# Editing a nanobody against a Lachnospiraceae NAD(P)H-hydrate epimerase

The target was NAD(P)H-hydrate epimerase from a Lachnospiraceae bacterium.

Target sequence, possibly a single domain: MEEYFSGNLSVPLSDCRSKCLGKKLICVAGVGNNGGDGACIAGIIKEKAIKNVETQLIVCGNLEKASWEFLYQLSVYKKLGGNVKFYKEEGDLRKEALSIDDKKSVIIVDALFGTGLAREVAGSFAALIAEMNELKSEGAVVVAVDVPSGINTDNGKVMGIAAFADATITFGYNKKGLITKTGKEYAGRVIVKDIGIPEEAYRKVMNA

Starting nanobody, numbered sequentially along the chain: EVQLVESGGGLVQAGGSLRLSCVASGIDLDGNVLAWYRQPPGNERDWVATIFDGVTTYADSVKGRFTVSRDNAKNTLYLQMNSLEPEDTATYYCWDAPYRIWGQGTLVTVSS

The predicted pose of the binder on its target:
């Protein structure tokens, strides 16, 4: 019933905006492809000019190690007039949430890690996930992109620390790790979306 | 037509300096992730520096010697190269992330 986001995704944001979106959307992005998907979501919300929804992108990681997809989406978001900050220390996420009196009006998009997480989360990434979890306990809504950051997609194990999500929007198919007892606990409501409008647009062209 | 054109390369002695320019036409560089790469003779293209919204990052081999900057009014990306070493000999390319385009390159040769 509730759908919080879907970047290029089939959910019409204008139909859900007053019900599904708060007053501020904070996208927390790693520098890989999952972070690129997060930046894309933030860009779609910014571009559609959904009334009274402020966007903020917080990047965690080094741009020299960023995927090309992430660098592209980062540039697009910035050219739309999006606000970008780099995560430097514990408290940086909370500072962005403080501008909103009611934490229930804060939506945090978890785009730090998707599939392919191979080692335990540490350092700045662990601190950022801890901040997300703290803000969620205070009423912020957390939506994970693809998987909750820190969950192993194959087995559902917590890789050091993981984000607790109210919902997870996963692409293509549901991941094995999200149907385990632990995975379900962290993922919240799992919403499976097809990969992308390009496939649907292709079908429409070929059927005409 | 979208183009990136590098210039400012040449022959320089070790310890010297050069300033490379990358002028864009057909696109506006403001807000873009921009980078410098270099290709040493007979080798693969290596990352040198990135600039985004005033934030710069550098390869370890050039930190403290190279400075990337941009002039949005001139639609130009710069690379200031100081304390040049023979190992810096390469063709230097600028790169624009949103259009995924490269320039033609400008050759820097550092003699010992």
């Amino acid at each position: 019933m509730e759908e919080y986001f879907s970047g290029n995704l089939s959910v019409p944001l204008s139909d859900c905006r007053s019900k599904c979106l708060g007053k501020k959307l904070i996208c927390v992005a790693g520098v890989g492809n999952n972070g690129g998907d997060g930046a894309c979501i933030a860009g779609i919300i910014k571009e559609k000019a959904i009334k009274n929804v402020e966007t903020q992108l917080i990047v965690c990681g080094n741009l020299e190690k960023a995927s090309w997809e992430f660098l592209y989406q980062l540039s697009v978001y910035k050219k739309l007039g999006g606000n970008v900050k780099f995560y430097k220390e514990e408290g940086d996420l909370r500072k962005e949430a403080l501008s909103i009196d009611d934490k229930k009006s804060v939506i945090i998009v978890d785009a730090l890690f998707g599939t392919g997480l191979a080692r335990e989360v540490a350092g700045s990434f662990a601190a950022l996930i801890a901040e997300m979890n703290e803000l969620k306990s205070e009423g912020a809504v957390v939506v994970a992109v693809d998987v909750p950051s820190g969950i192993n997609t194959d087995n559902g194990k917590v890789m050091g620390i993981a984000a607790f999500a109210d919902a997870t929007i996963t692409f293509g198919y549901n991941k094995k790790g999200l149907i385990t007892k632990t995975g379900k606990e962290y993922a919240g409501r799992v919403i499976v979306k097809d990969i992308g409008i390009p496939e649907e647009a292709y079908r429409k062209v070929m059927n005409a | 037509e979208v183009q990136l054109v590098e210039s400012g390369g040449g022959l320089v002695q070790a310890g010297g300096s050069l300033r490379l320019s990358c002028v864009a036409s057909g696109i506006d560089l403001d807000g873009n992730v921009l980078a410098w790469y270099r290709q040493p003779p007979g080798n693969e293209r290596d990352w040198v520096a990135t600039i985004f919204d005033g934030v710069t990052t550098y390869a370890d081999s050039v930190k403290g010697r190279f400075t990337v900057s941009r002039d949005n009014a001139k639609n130009t990306l710069y690379l200031q190269m100081n304390s040049l070493e023979p190992e810096d000999t390469a063709t230097y390319y600028c790169w624009d992330a949103p259009y995924r385009i490269w320039g033609q390159g400008t050759l820097v040769t550092v003699s010992s």

All structures and changes in binding described here were predicted by computation, and none was measured.

## V33L

In the starting design, which was the first baseline, CDR1 residue V33 rested against the target's L71 and L74, and its backbone hydrogen-bonded to the target's S75. The V33L mutant ranked far worse and was dropped. It could not be placed on the target with confidence, so its contacts were unknown. Leucine reaches farther than valine and may have been too long for this spot against the target helix.

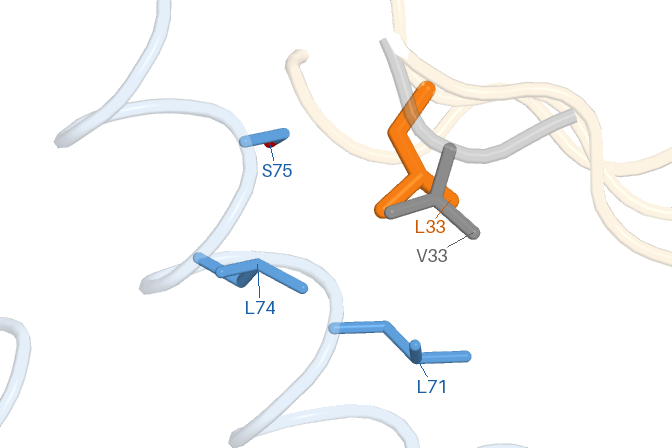
V33L beside target residues L71, L74 and S75, with the old side chain in gray, the new one in orange and the target's residues in blue. Throughout, dashed lines are the polar contacts of just the one model drawn; only those that persist from model to model count as bonds in the text.

## P98A

P98, in CDR3, lay against the target's S75. Replacing it with alanine was predicted to be highly advantageous, and the mutant became the baseline. A98 only grazed the target's Y72, S75 and K79, but the nanobody's framework residue Y37 gained contact with the target's W68. With so little direct contact from alanine, the benefit probably came from removing proline's rigid ring and letting the loop settle differently.

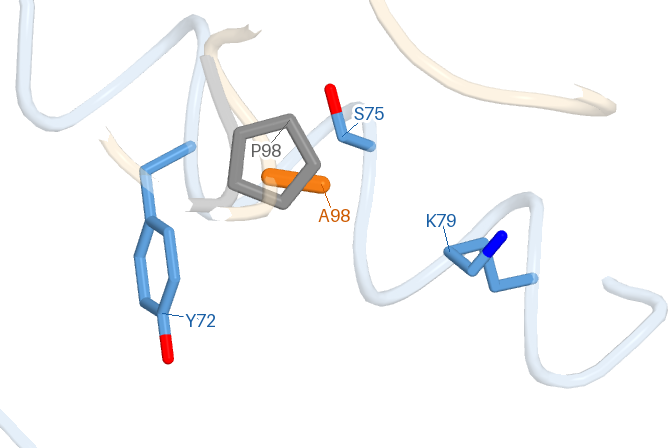
P98A with target residues Y72, S75 and K79.

## R100H

CDR3 residue R100 formed a salt bridge with the target's E69 and leaned on its Y72. The R100H mutant underperformed badly in silico and was discarded. Histidine, shorter and mostly uncharged, kept neither interaction and merely brushed the target's M206. These changes alone did not establish why the penalty was so large.

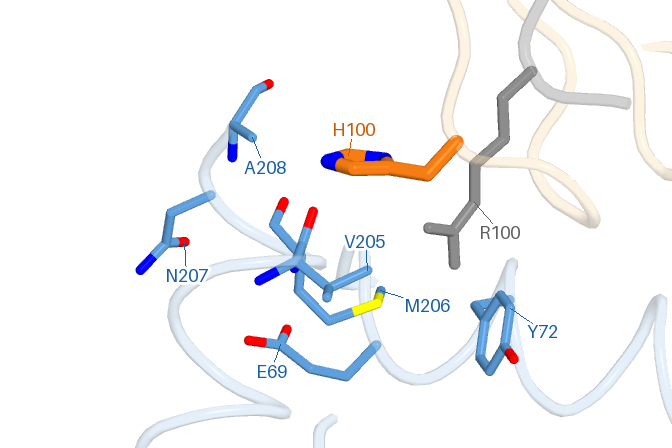
R100H with target residues E69, Y72 and V205 through A208.

## G31Y

G31, in CDR1, made only glancing contact with the target's S75, K78 and K79. Tyrosine here was expected to hurt binding severely, and the baseline stood. The new ring did lie against the target's K78, so the contacts did not explain the loss. Glycine may have allowed a backbone shape that a bulky residue could not adopt.

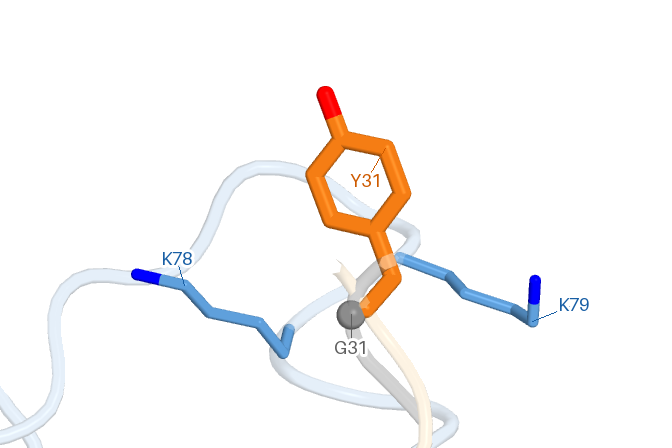
G31Y with target residues K78 and K79.

## A98Y

The baseline's A98 sat at the edge of contact with the target's Y72, S75 and K79. The A98Y mutant ranked better and was carried forward. Tyrosine settled against the target's S75, V76 and K79. Its broad ring probably covered helix surface that alanine had left open, including the nonpolar valine and the hydrocarbon stem of the lysine.

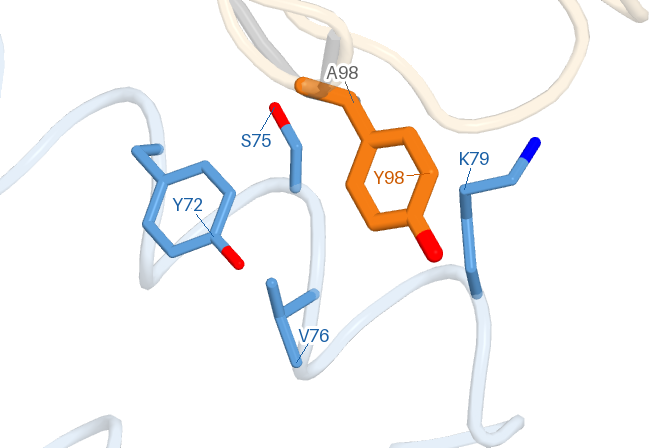
A98Y with target residues Y72, S75, V76 and K79.

## V55E

V55, in CDR2, touched F86 on a strand of the target. Glutamate was predicted to be tolerated, with no clear gain, and was not adopted. E55 still touched F86 and added a salt bridge to the target's K88, while the nanobody's D53 lost its packing against the target's K78. The changes may have offset each other, or the exposed ion pair may have been worth little in competition with water.

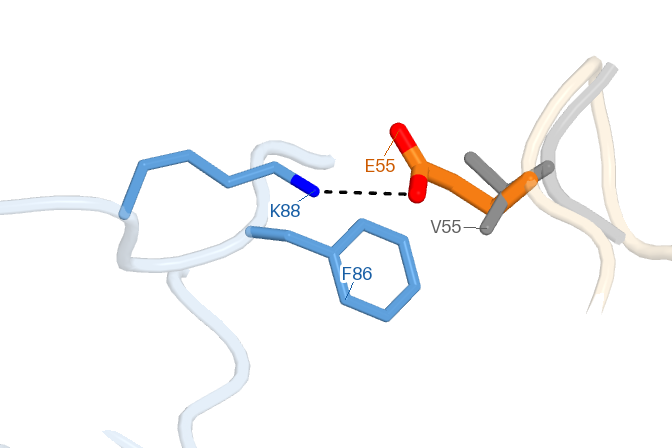
V55E with target residues F86 and K88.

## D30N, F52Y and Y58R

This mutant combined three edits. In CDR1, the backbone of D30 hydrogen-bonded to the target's K79. In CDR2, F52 nestled among the target's L74, K78, V84 and F86, and Y58 skimmed its E64. Together the edits were predicted to be very damaging, and all were dropped.

N30 kept the backbone bond and Y52 kept the same neighbors, while R58 found no stable partner. Elsewhere on the nanobody, Y98 gained contact with the target's Y72, and N32 stopped packing against the target's K79. Placing a hydroxyl in a largely nonpolar patch could have been costly, as could removing a negative charge near the target's lysines, but no single edit could be blamed.

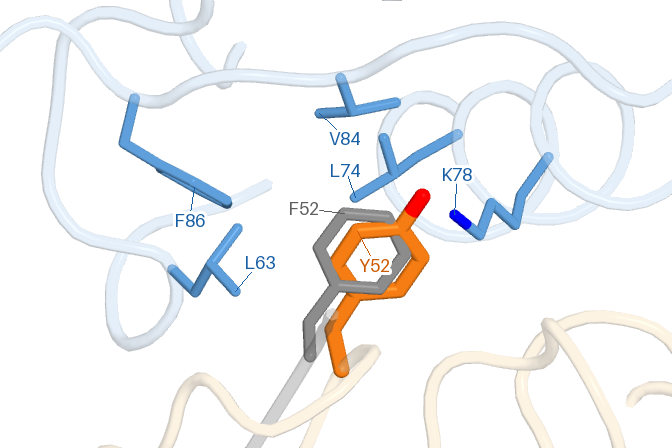
F52Y with target residues L63, L74, K78, V84 and F86.

## D53E

CDR2 residue D53 lay alongside the target's K78 and formed a salt bridge with it. The D53E mutant ranked about level with the baseline, which was retained. Glutamate preserved both interactions, suggesting that the flexible lysine could accommodate an acid of either length.

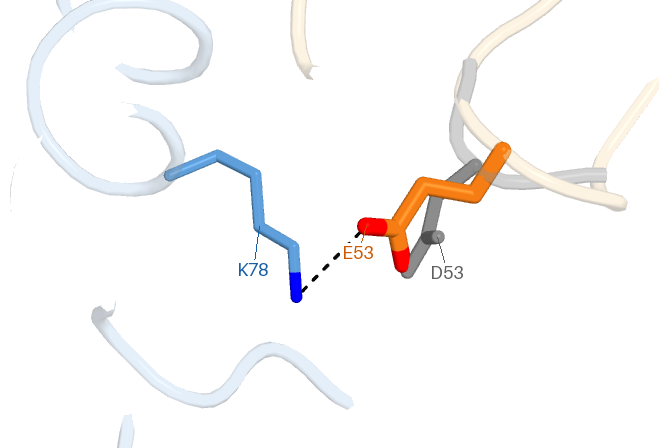
D53E with target residue K78.

## V33I

The nanobody's V33 still contacted the target's L71 and L74, with a backbone hydrogen bond to S75. Isoleucine in its place ranked far worse and was rejected. I33 pressed against all three target residues, but the hydrogen bond was gone. The nanobody's N32 and V55 also lost their packing with the target's K79 and F86, respectively. Taken with V33L, this suggested a tight space, where even one extra methyl group could push the nanobody out of position.

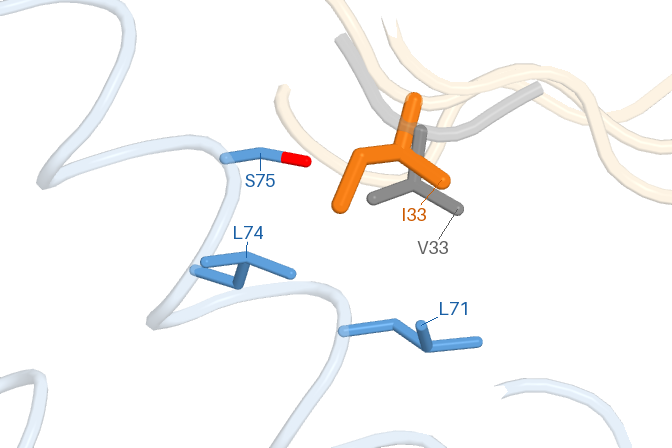
V33I with target residues L71, L74 and S75.

## N32S, V33A and T57A

In CDR1, N32 hydrogen-bonded to the target's K79 and lay against it, while V33 met the target's L71, L74 and S75. In CDR2, T57 lightly touched the target's N62, L63 and E64. The mutant with all three edits outperformed the baseline in silico and replaced it.

S32 kept the hydrogen bond to K79. A33 gave up L74 but retained L71 and the backbone bond to S75, and A57 fitted against L63 and E64. The nanobody's T50 and V55 also reached the target's L63, although its D60 came near the like-charged E64 of the target. Smaller side chains may have let the surfaces approach more closely, but the gain could be credited only to the set.

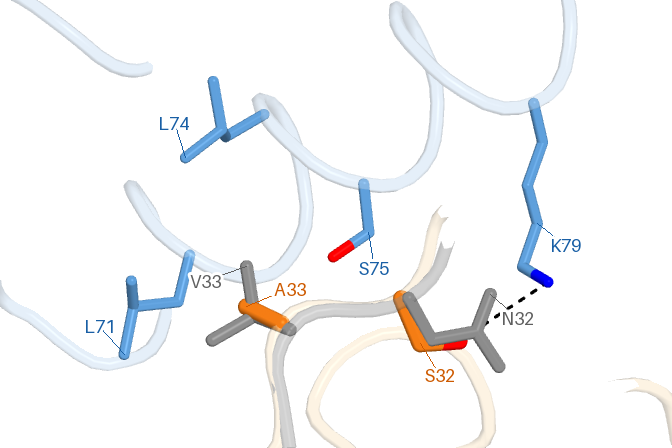
V33A and N32S with target residues L71, L74, S75 and K79.

## V55P

In the new baseline, the nanobody's V55 touched both L63 and F86 of the target. Proline was expected neither to help nor to hurt appreciably, so valine stayed. P55 held on to F86 but not L63. As with glutamate, the position appeared permissive, and each residue tried there still reached F86.

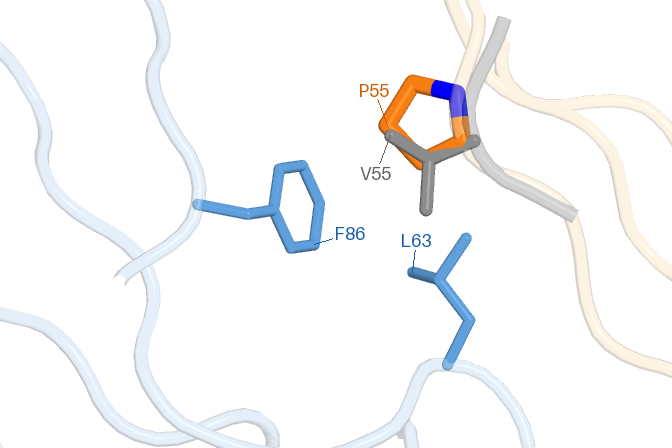
V55P with target residues L63 and F86.

## Y98R

The nanobody's Y98 covered the target's S75, V76 and K79. The Y98R edit was predicted to be strongly damaging and was not kept. Arginine retained only S75, and the nanobody's S32 lost its hydrogen bond to K79. Because alanine had also made little contact here, lost packing was probably only part of the cause. A positive charge near the target's K79 may have been repelled and disturbed the neighboring bond.

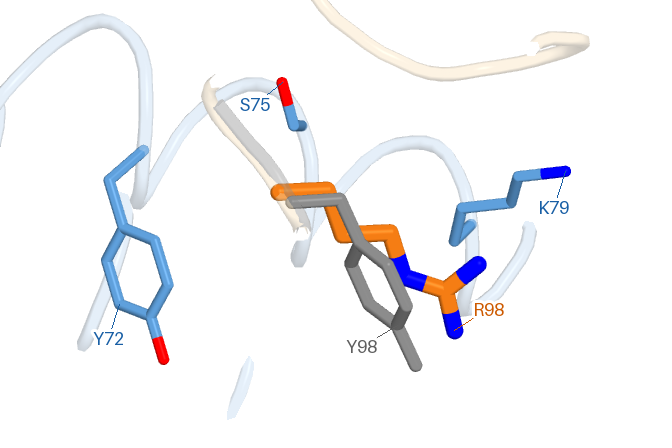
Y98R with target residues Y72, S75 and K79, shown with the old binder laid onto the new pose.

## D53S

The nanobody's D53 was paired with the target's K78 through a salt bridge. With serine there, the ranking was essentially unchanged, and the baseline remained. S53 made only faint contact with K78. Since aspartate, glutamate and serine all fared similarly, the salt bridge probably contributed little.

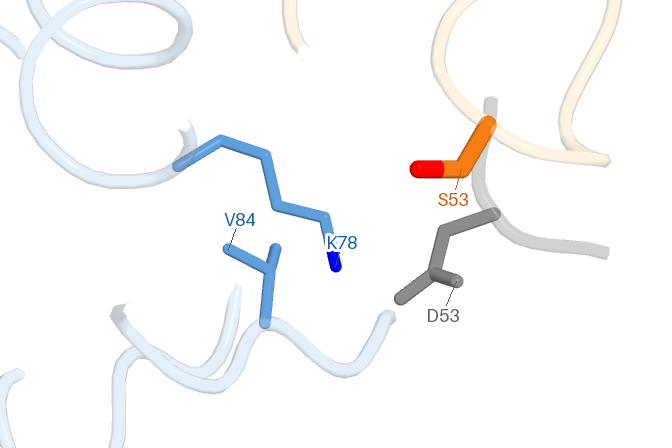
D53S with target residues K78 and V84.

## R100P

The nanobody's R100 still paired with the target's E69 and rested on its Y72. Proline was predicted to be tolerated but offered no advantage, so arginine was retained. P100 had no lasting contact with the target, which implied that arginine's interactions were dispensable in this baseline. Their loss was therefore a doubtful explanation for R100H. That penalty may have reflected histidine itself or the earlier baseline in which it was tested.

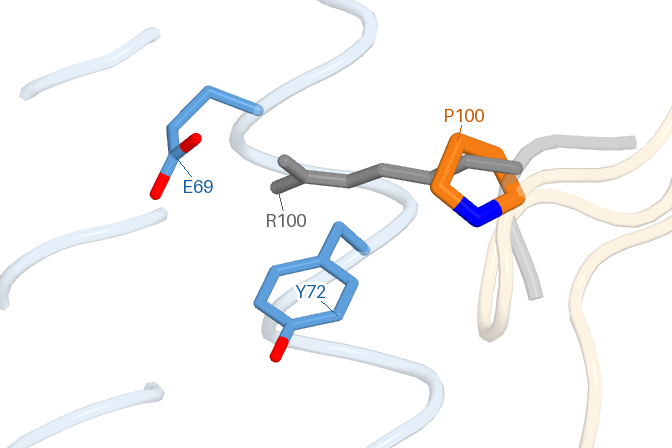
R100P with target residues E69 and Y72.

## S32N, Y58E and Y98N

On the nanobody, S32 hydrogen-bonded to the target's K79, Y58 grazed the target's E64, and Y98 spanned the target's S75, V76 and K79. The mutant carrying all three edits ranked worse and was set aside. N32 maintained the hydrogen bond, E58 remained at the fringe of E64, and N98 touched only S75. Losing the ring at position 98 was a plausible cause, but so were bringing two glutamates together and reversing N32S, and the effects could not be separated.

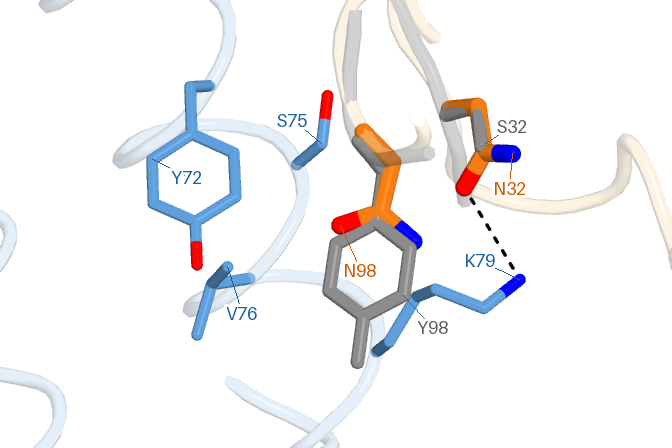
Y98N and S32N with target residues Y72, S75, V76 and K79.

## The best design

The best design carried N32S, V33A, T57A and P98Y, the last reached by way of alanine. It ranked far better than the starting nanobody, and its interface was predicted with confidence.

Its sequence: EVQLVESGGGLVQAGGSLRLSCVASGIDLDGSALAWYRQPPGNERDWVATIFDGVTAYADSVKGRFTVSRDNAKNTLYLQMNSLEPEDTATYYCWDAYYRIWGQGTLVTVSS

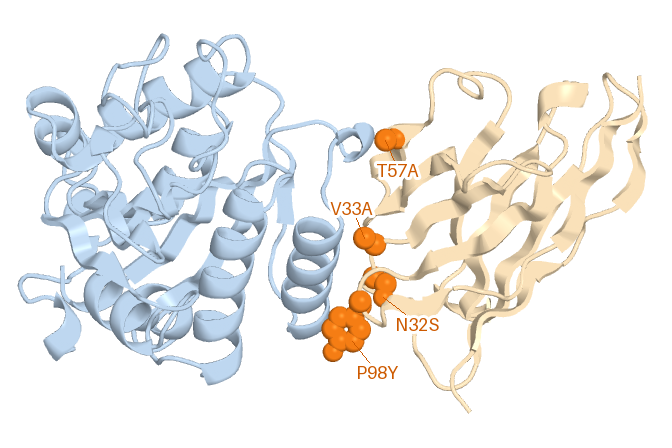
The whole final complex, with the target in pale blue, the binder in pale orange and the side chains that differ from the start as orange spheres.

## What the target wants from a binder

The predictions favored a close fit along the target helix that runs from W68 to K79. The nanobody's Y37, W95 and W102 gathered around the target's W68, and its A33, W95 and A97 met L71. The target's K79 hydrogen-bonded to the nanobody's S32 and to the backbones of D28 and D30. Beside the helix, the nanobody's F52 occupied the patch formed by L74, K78, V84 and F86, while its T50, V55 and A57 covered L63. Many of these contacts were never tested individually.

The clearest predicted preferences were for a small side chain at nanobody position 33, glycine over tyrosine at 31, and tyrosine at 98. Serine at 32 and alanine at 33 and 57 were favored as a group. Positions 53 and 55 accepted varied side chains, and salt bridges from 53, 55 and 100 showed no clear benefit. The predictions argued against leucine or isoleucine at 33, proline or arginine at 98, and histidine at 100. They also gave reason for caution at 30, 52 and 58, which were changed only in combinations that ranked worse.